Minibinder design against molybdopterin-guanine dinucleotide biosynthesis protein B

The binder covered a surface made mostly of loops, with a mix of aromatic, proline and charged side chains, on molybdopterin-guanine dinucleotide biosynthesis protein B from Eubacteriales. All structures and changes in binding described here were predicted, not measured.

Target sequence: MRIPIYSIVAYSGTGKTTLIEKLIPALGARGLRVAVIKHDAHEFDIDRKGKDSWRFTKAGAAVTVVVSATKAAIMENRPVPIERLIEQITDVDVIITEGYKHGPWPKIALMRSGNNKPLPLPPEECLAVMADVTVDTDVPLLPLGDAEALADFLLRDMRENARKE

Starting binder, 89 residues: PSEAERREADWLRFHRLFERNPKRFKSLIDQAAARIPDPDARAELRSRYYGYDFDDDADAGREEIRKMAAIVRDNGLDDLADGMLEHAQ

In silico complex, binder last:
């Protein structure tokens, strides 16, 4: 069974990160284990400068792994196809992406009227829209920031897709 | 006008140009991904495209297009890279 993936897309200042921070426990309360993928368009460092693992990466390790009794981190210090990364995510029930506007996964688009910007995608290209105003569309509309409503919606979508298999 | 107002006007202009032909840009990406043999280069190109969304900063958007085009050109696909750069005008 393929793990369902949903992308949360929004212009800056619409509350994308805050929504996901609330959505994780909302889905958890419904019995779902959640993975999150964030796209970062810029080069980034996760590891703290000067730690042994950072030094191994700086020395040219293609992959650095840090393991403890309670967690693990795998750092691929090279480009990796996103599909391969998704295949390595196991023992979760749903994957949420922050961003990936042009990715192939169903989109939840956020709109805040105070930002004076349109939806980041045409509503007909979205699985659902979350807004603080009425949007004239046939696509499902949810209240902006309502992580409980979004969790219920995603659970229904996952169940409907499971029946079609 | 303030720097913020100039950036917003430039972004609106860039957004209008890019959004009028998003199918063309996607087609260039798909063609490049199909022809680039290096899997690391393909992964970087796809990662940049899937995540492409530069809030209120048209200069950042143009630079990201230039980075995608550079990957494509470095892999010998000058025609596709030139086509991509038309979207960074």
């Amino acid at each position: 069974m393929r793990i369902p993936i949903y992308s949360i897309v929004a212009y800056s200042g619409t509350g994308k990160t805050t929504l996901i921070e609330k959505l994780i426990p909302a889905l958890g309360a419904r019995g779902l284990r959640v993975a999150v993928i964030k796209h970062d368009a810029h080069e980034f460092d996760i590891d703290r400068k000067g730690k042994d693992s950072w030094r191994f990466t700086k020395a040219g390790a293609a992959v650095t792994v840090v393991v403890s009794a309670t967690k693990a981190a795998i750092m691929e210090n090279r480009p990796v196809p996103i599909e391969r990364l998704i295949e390595q995510i196991t023992d979760v029930d749903v994957i949420i992406t922050e961003g990936y506007k042009h990715g192939p996964w169903p989109k939840i688009a956020l709109m805040r009227s105070g930002n004076n910007k349109p939806l980041p995608l045409p509503p007909e290209e979205c699985l659902a829209v979350m807004a603080d105003v009425t949007v004239d569309t046939d696509v499902p509309l949810l209240p902006l920031g309502d992580a409980e409503a979004l969790a219920d919606f995603l659970l229904r979508d996952m169940r409907e897709n499971a029946r079609k298999e | 006008p303030s720097e913020a107002e100039r950036r917003e006007a430039d972004w609106l202009r860039f957004h209008r140009l890019f959004e009028r032909n998003p199918k063309r840009f996607k087609s260039l990406i798909d063609q490049a991904a199909a022809r680039i043999p290096d899997p690391d280069a393909r992964a970087e190109l796809r990662s940049r495209y899937y995540g492409y969304d530069f809030d209120d900063d048209a200069d950042a958007g143009r630079e990201e297009i230039r980075k995608m085009a550079a990957i494509v050109r470095d892999n010998g696909l000058d025609d596709l890279a030139d086509g991509m750069l038309e979207h960074a005008q």

Initially, His15 and Glu19 on binder helix 1 met target Tyr11 and Lys101. Tyr50 on helix 2 lay between target Ile82 and the loop from Tyr100 to Trp105, while the binder loop that followed reached target Tyr11, Ser12 and Lys117. Each candidate was made from the running best, and its replacements were kept only if it became the new running best.

1. With E19N, D55S and D56I, predicted affinity fell sharply. Binder Glu19 and Asp56 had formed salt bridges with target Lys101 and Lys117, and Asp55 had hydrogen-bonded to the target's Ser12 backbone. Losing these acids together may have been costly, but the complex could not be modelled reliably enough to tell.

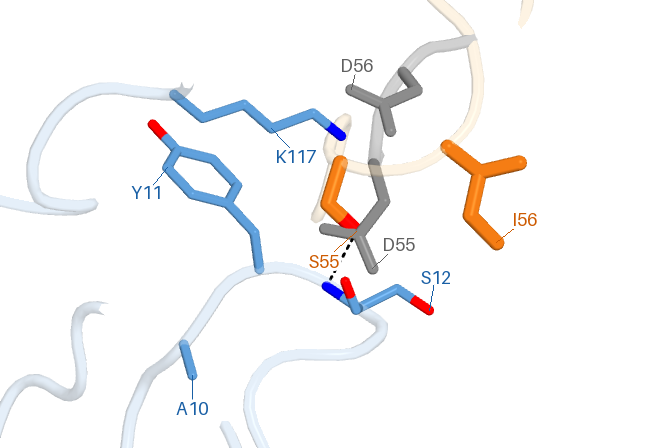
D55S and D56I near target Tyr11, Ser12 and Lys117, with old side chains gray, new ones orange and target residues blue. These views use one predicted model apiece and draw its polar contacts as dashes; the text follows the consensus of the predictions, so the two can differ.

2. F14W, A43V and Y50W left predicted binding essentially unchanged. Binder Trp50 filled the tyrosine's site, though without its hydrogen bonds to target Glu83 and the Lys101 backbone. Val43 still rested against target Pro81, and position 14 stayed off the interface. A new salt bridge from binder Asp53 to target Lys16 may have offset the losses.

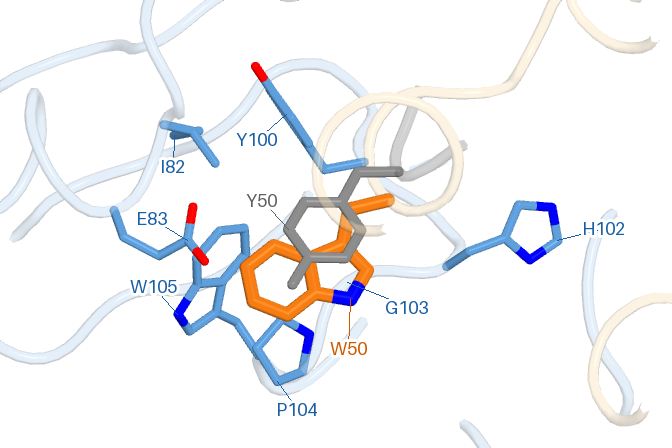
Y50W among target Ile82, Glu83, Tyr100, His102 and Trp105.

3. A43W and G51Q, both on helix 2, reduced predicted binding. Binder Ala43 had sat against target Pro81, and Gly51 had grazed target His39 and Tyr100. The larger side chains may not have fitted, although no dependable placement of the binder emerged to confirm this.

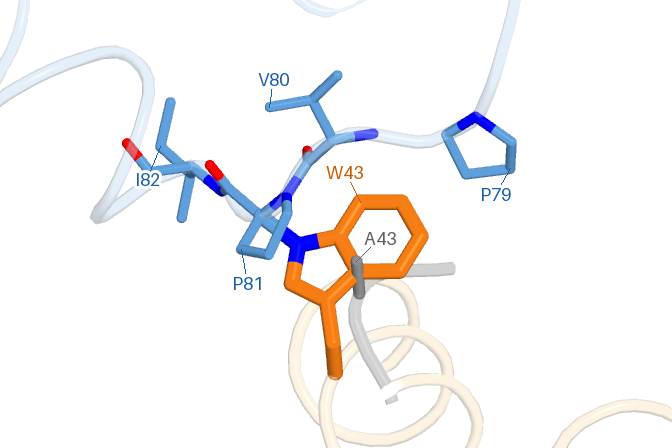
A43W beside target Pro79, Val80, Pro81 and Ile82.

4. With P22R and S47N, predicted affinity rose sharply, and this candidate became the running best. Neither position had made a steady contact before. Arg22 on helix 1 now lay against target His102 and formed a salt bridge with Glu125, while Asn47 on helix 2 hydrogen-bonded to the target's Val80 backbone. Binder Trp11 and His15 also gained contact with target Pro118. Longer polar side chains apparently reached unused partners, though their contributions could not be separated.

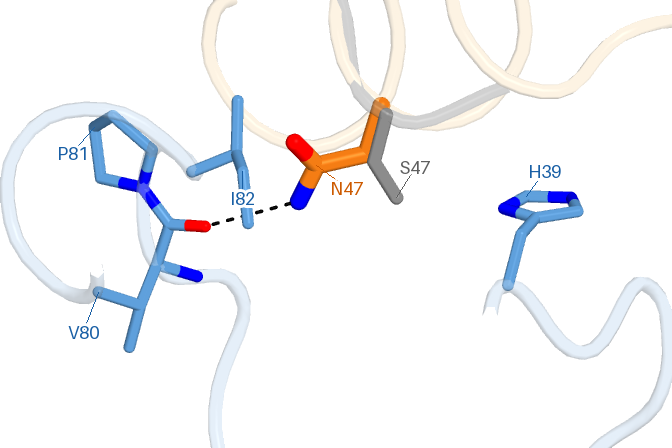
S47N beside target His39, Val80, Pro81 and Ile82.

5. After E19Q and G51S, predicted binding was reduced. Neutral Gln19 gave up the salt bridge to target Lys101 and made only faint contacts. Ser51 gained a hydrogen bond to target His39, and binder Asp53 paired with Lys101, but these evidently did not compensate.

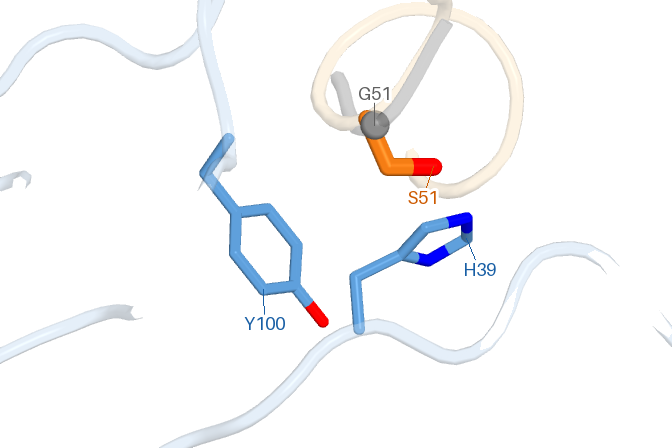
G51S with target His39 and Tyr100.

6. E8A, Y50E and Y52F lowered predicted affinity. Binder Glu50 kept its backbone hydrogen bonds but lost packing against target Ile82, Gly103 and Pro104, and put a negative charge near Glu83. That seemed the likeliest cause, since binder Glu8 had been peripheral and Phe52 preserved the contacts with target His102.

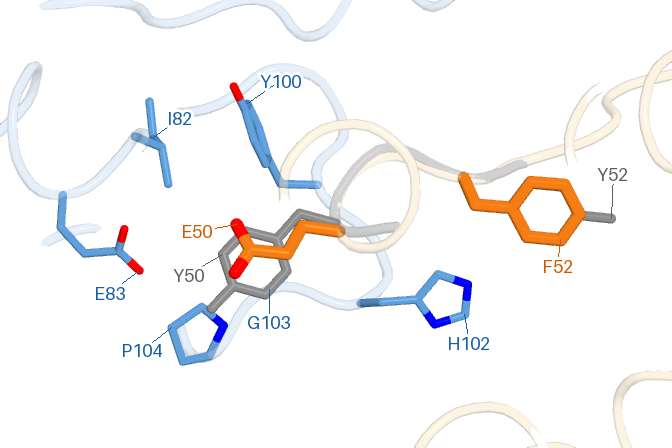
Y50E and Y52F near target Ile82, Glu83, Tyr100 and His102.

7. The helix 2 replacements D40K and Y49I reduced predicted binding. Binder Asp40 had leaned on target Pro79, and Tyr49 on target His102; both new side chains only brushed those partners. Either loosened contact could have contributed.

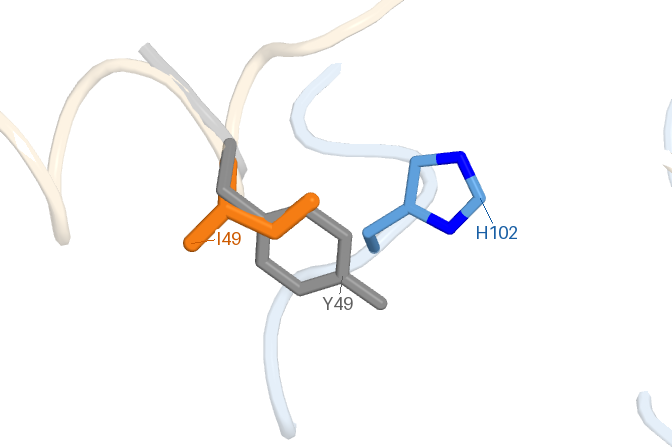
Y49I next to target His102.

8. When Y49L, Y50W and F54V were combined, predicted affinity fell. Leu49 largely lost target His102, Val54 remained marginal near target Tyr11, and binder His15 slipped off target Pro118. Trp50 packed broadly and had been tolerated in candidate 2, so the cost may have lain elsewhere. New salt bridges to target Glu83 and Lys101 did not make up for it.

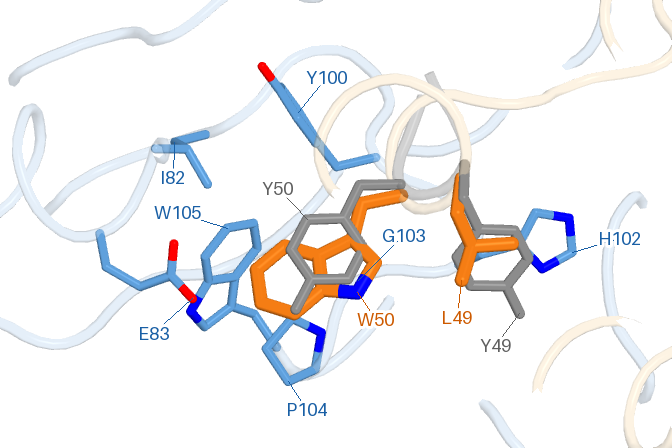
Y50W and Y49L among target Ile82, Tyr100, His102 and Trp105.

9. With L12H, R22T and Y49T, predicted binding stayed about level. Thr22 lost the salt bridge to target Glu125, and both threonines scarcely reached target His102. Compensation may have come from binder His12, newly hydrogen-bonded to the target's Asn116 backbone, and binder Lys26, now against His102.

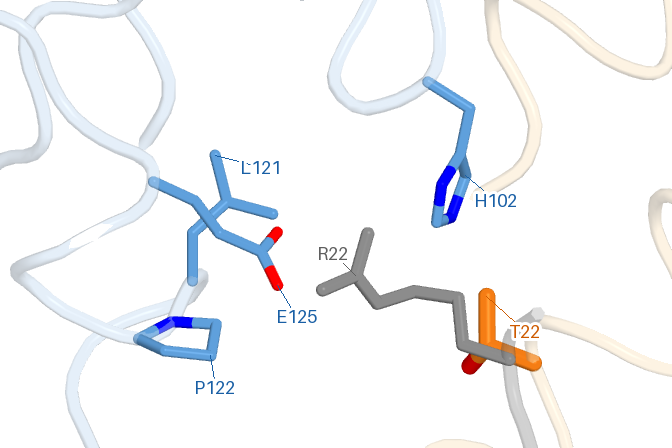
R22T near target His102, Pro122 and Glu125.

10. L12M, H15M and Y49T greatly reduced predicted binding. Met15 on helix 1 lost the histidine's hydrogen bond to target Tyr11 and its packing against Pro118, which binder Trp11 also left. Met12 found no steady partner. Because Y49T had been tolerated in candidate 9, losing His15 was the likelier cause, although the possible compensation from His12 was also absent.

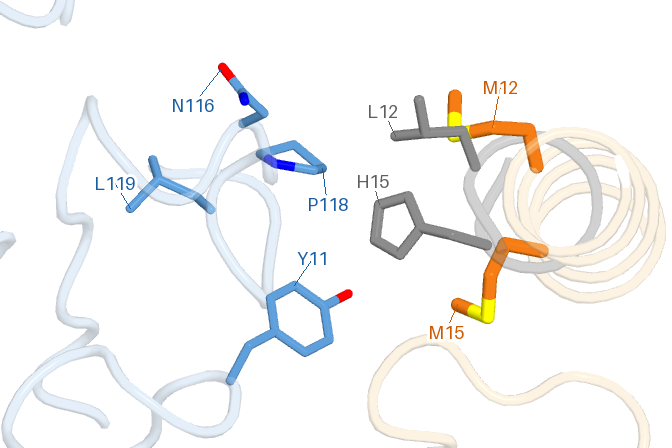
H15M and L12M near target Tyr11, Asn116 and Pro118.

11. For E19Q with Y50N, predicted affinity fell. Gln19 traded the salt bridge with target Lys101 for a hydrogen bond to the Pro120 backbone. Short, polar Asn50 retained its backbone bonds but no longer reached target Ile82, Glu83, Gly103 or Pro104, suggesting that this site needed more nonpolar bulk.

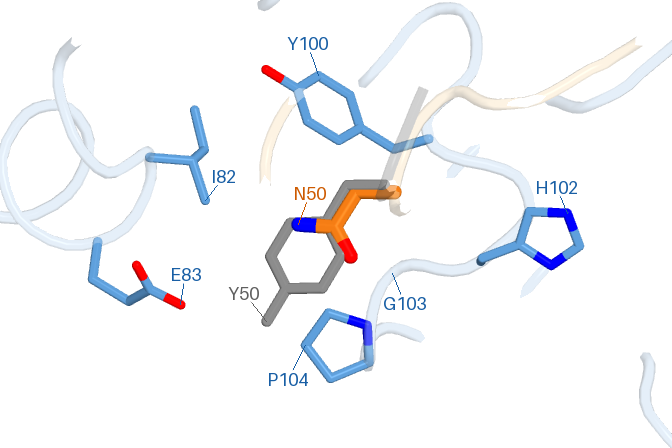
Y50N among target Ile82, Glu83, Tyr100 and Pro104.

12. The candidate carrying W11F, E19Q and Y50P showed reduced predicted binding. Binder Phe11 kept the tryptophan's partners, while Gln19 again lost the salt bridge. Pro50 packed only against target Tyr100, and binder Asp55 lost its bond to the target's Ser12 backbone. Proline may also have strained helix 2.

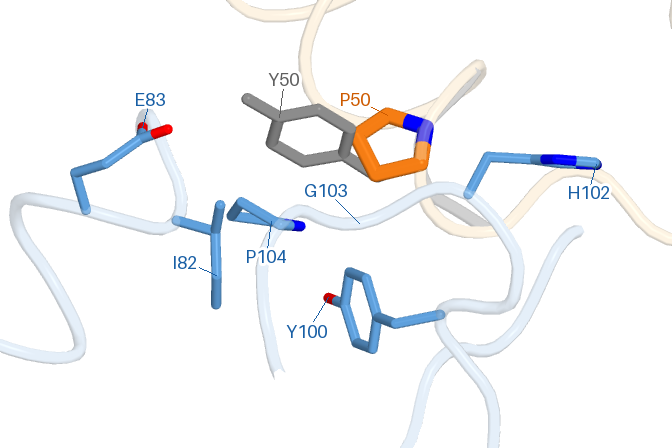
Y50P among target Ile82, Tyr100, Gly103 and Pro104.

13. Following W11E and D56H, predicted affinity fell steeply. Binder Trp11 had spread its ring across target Tyr11, Lys117 and Pro118, whereas glutamate merely grazed Lys117, and binder His15 lost Pro118 too. Asp56 had made little contact in the running best, so the missing aromatic surface probably mattered most.

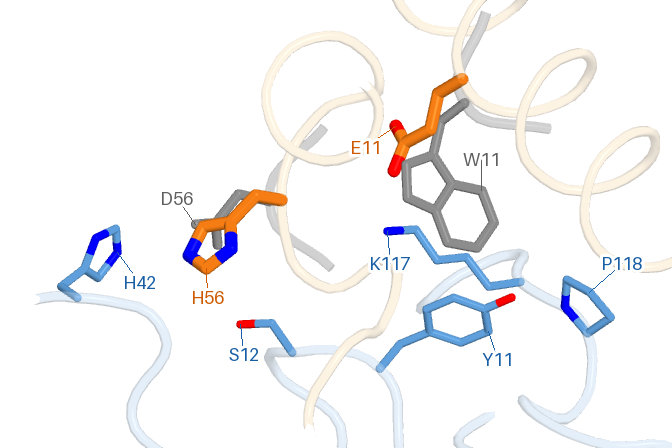
W11E and D56H near target Tyr11, Ser12, Lys117 and Pro118.

14. D40V, Y52F and D55S made no appreciable difference to predicted binding. Val40 and Phe52 maintained packing against target Pro79 and His102, respectively, though the backbone bond to His102 disappeared. Ser55 lost the salt bridge to target Lys117 and a hydrogen bond to Ser12, but kept the backbone-mediated bonds to both, which may have sufficed.

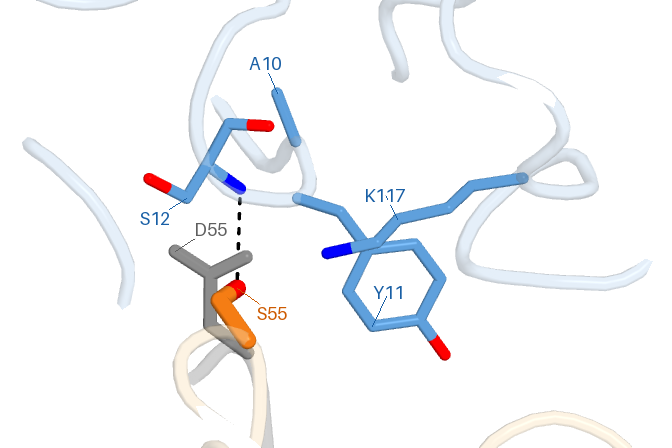
D55S beside target Tyr11, Ser12 and Lys117.

15. E19M, Y50M and D53N improved predicted binding and were carried forward. Met19 exchanged the salt bridge with target Lys101 for nonpolar contact with Leu121. Flexible Met50 preserved packing against target Ile82, Tyr100 and Gly103, along with its backbone bonds. In the binder loop, Asn53 stayed against target Tyr11 and added a hydrogen bond to the Ala10 backbone. No candidate isolated any of these replacements.

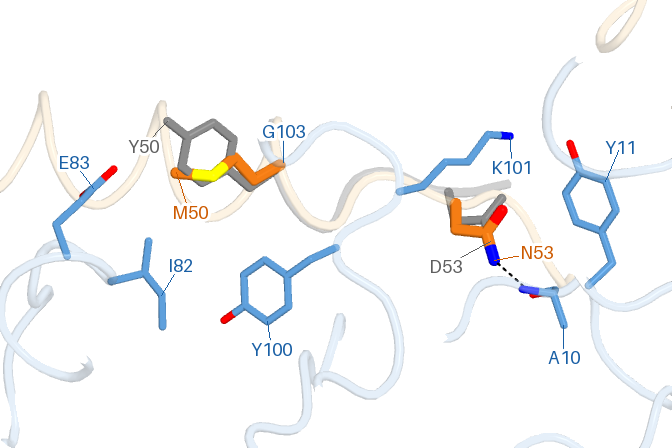
Y50M and D53N with target Ala10, Tyr11, Ile82, Tyr100 and Gly103.

16. With R22E, Y52W and F54A, predicted binding was greatly reduced. Glu22 hydrogen-bonded to target His102 but lost the arginine's contact with Pro122 and salt bridge to Glu125, making charge reversal a plausible cause. The loop replacements may have shared the blame: Trp52 gained packing against His102, but binder Asn53 and Asp55 lost contacts with target Tyr11 and Ser12.

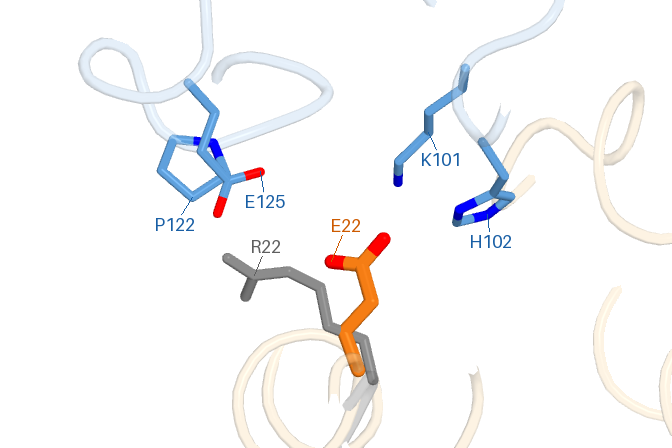
R22E near target Lys101, His102, Pro122 and Glu125.

Candidate 15 was the best overall. It carried E19M, P22R, S47N, Y50M and D53N, with a confidently modelled interface and predicted binding greatly improved over the start.

Final binder: PSEAERREADWLRFHRLFMRNRKRFKSLIDQAAARIPDPDARAELRNRYMGYNFDDDADAGREEIRKMAAIVRDNGLDDLADGMLEHAQ

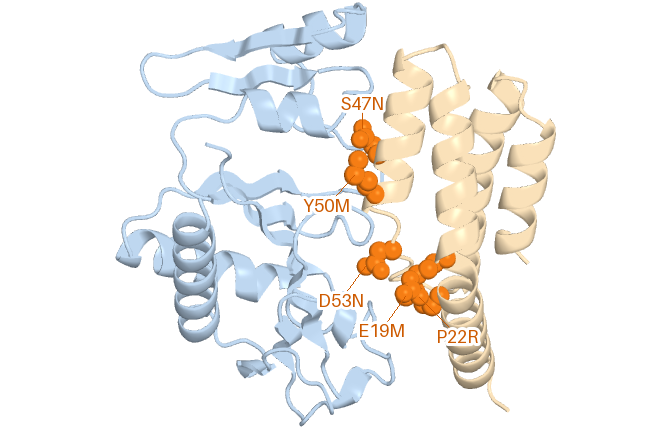
The final complex, with the target pale blue, the binder pale orange and side chains that differ from the start as orange spheres.

On binder helix 1, the predictions favored an aromatic residue at 11 and histidine at 15 against target Tyr11 and Pro118, methionine at 19 against target Leu121, and arginine at 22 facing target Glu125. On helix 2, they favored asparagine at 47 for the target's Val80 backbone, and a long, largely nonpolar side chain at 50 reaching target Ile82. In the loop, they favored Asn53 and a small polar residue at 55 for the backbone of target Ala10 and Ser12.

Because replacements always came in groups, these preferences remained inferences. With that caution, the predictions argued against acids at binder positions 11, 22 and 50, methionine at 15, amides at 19, asparagine or proline at 50, and enlarging Gly51 or placing tryptophan at 43.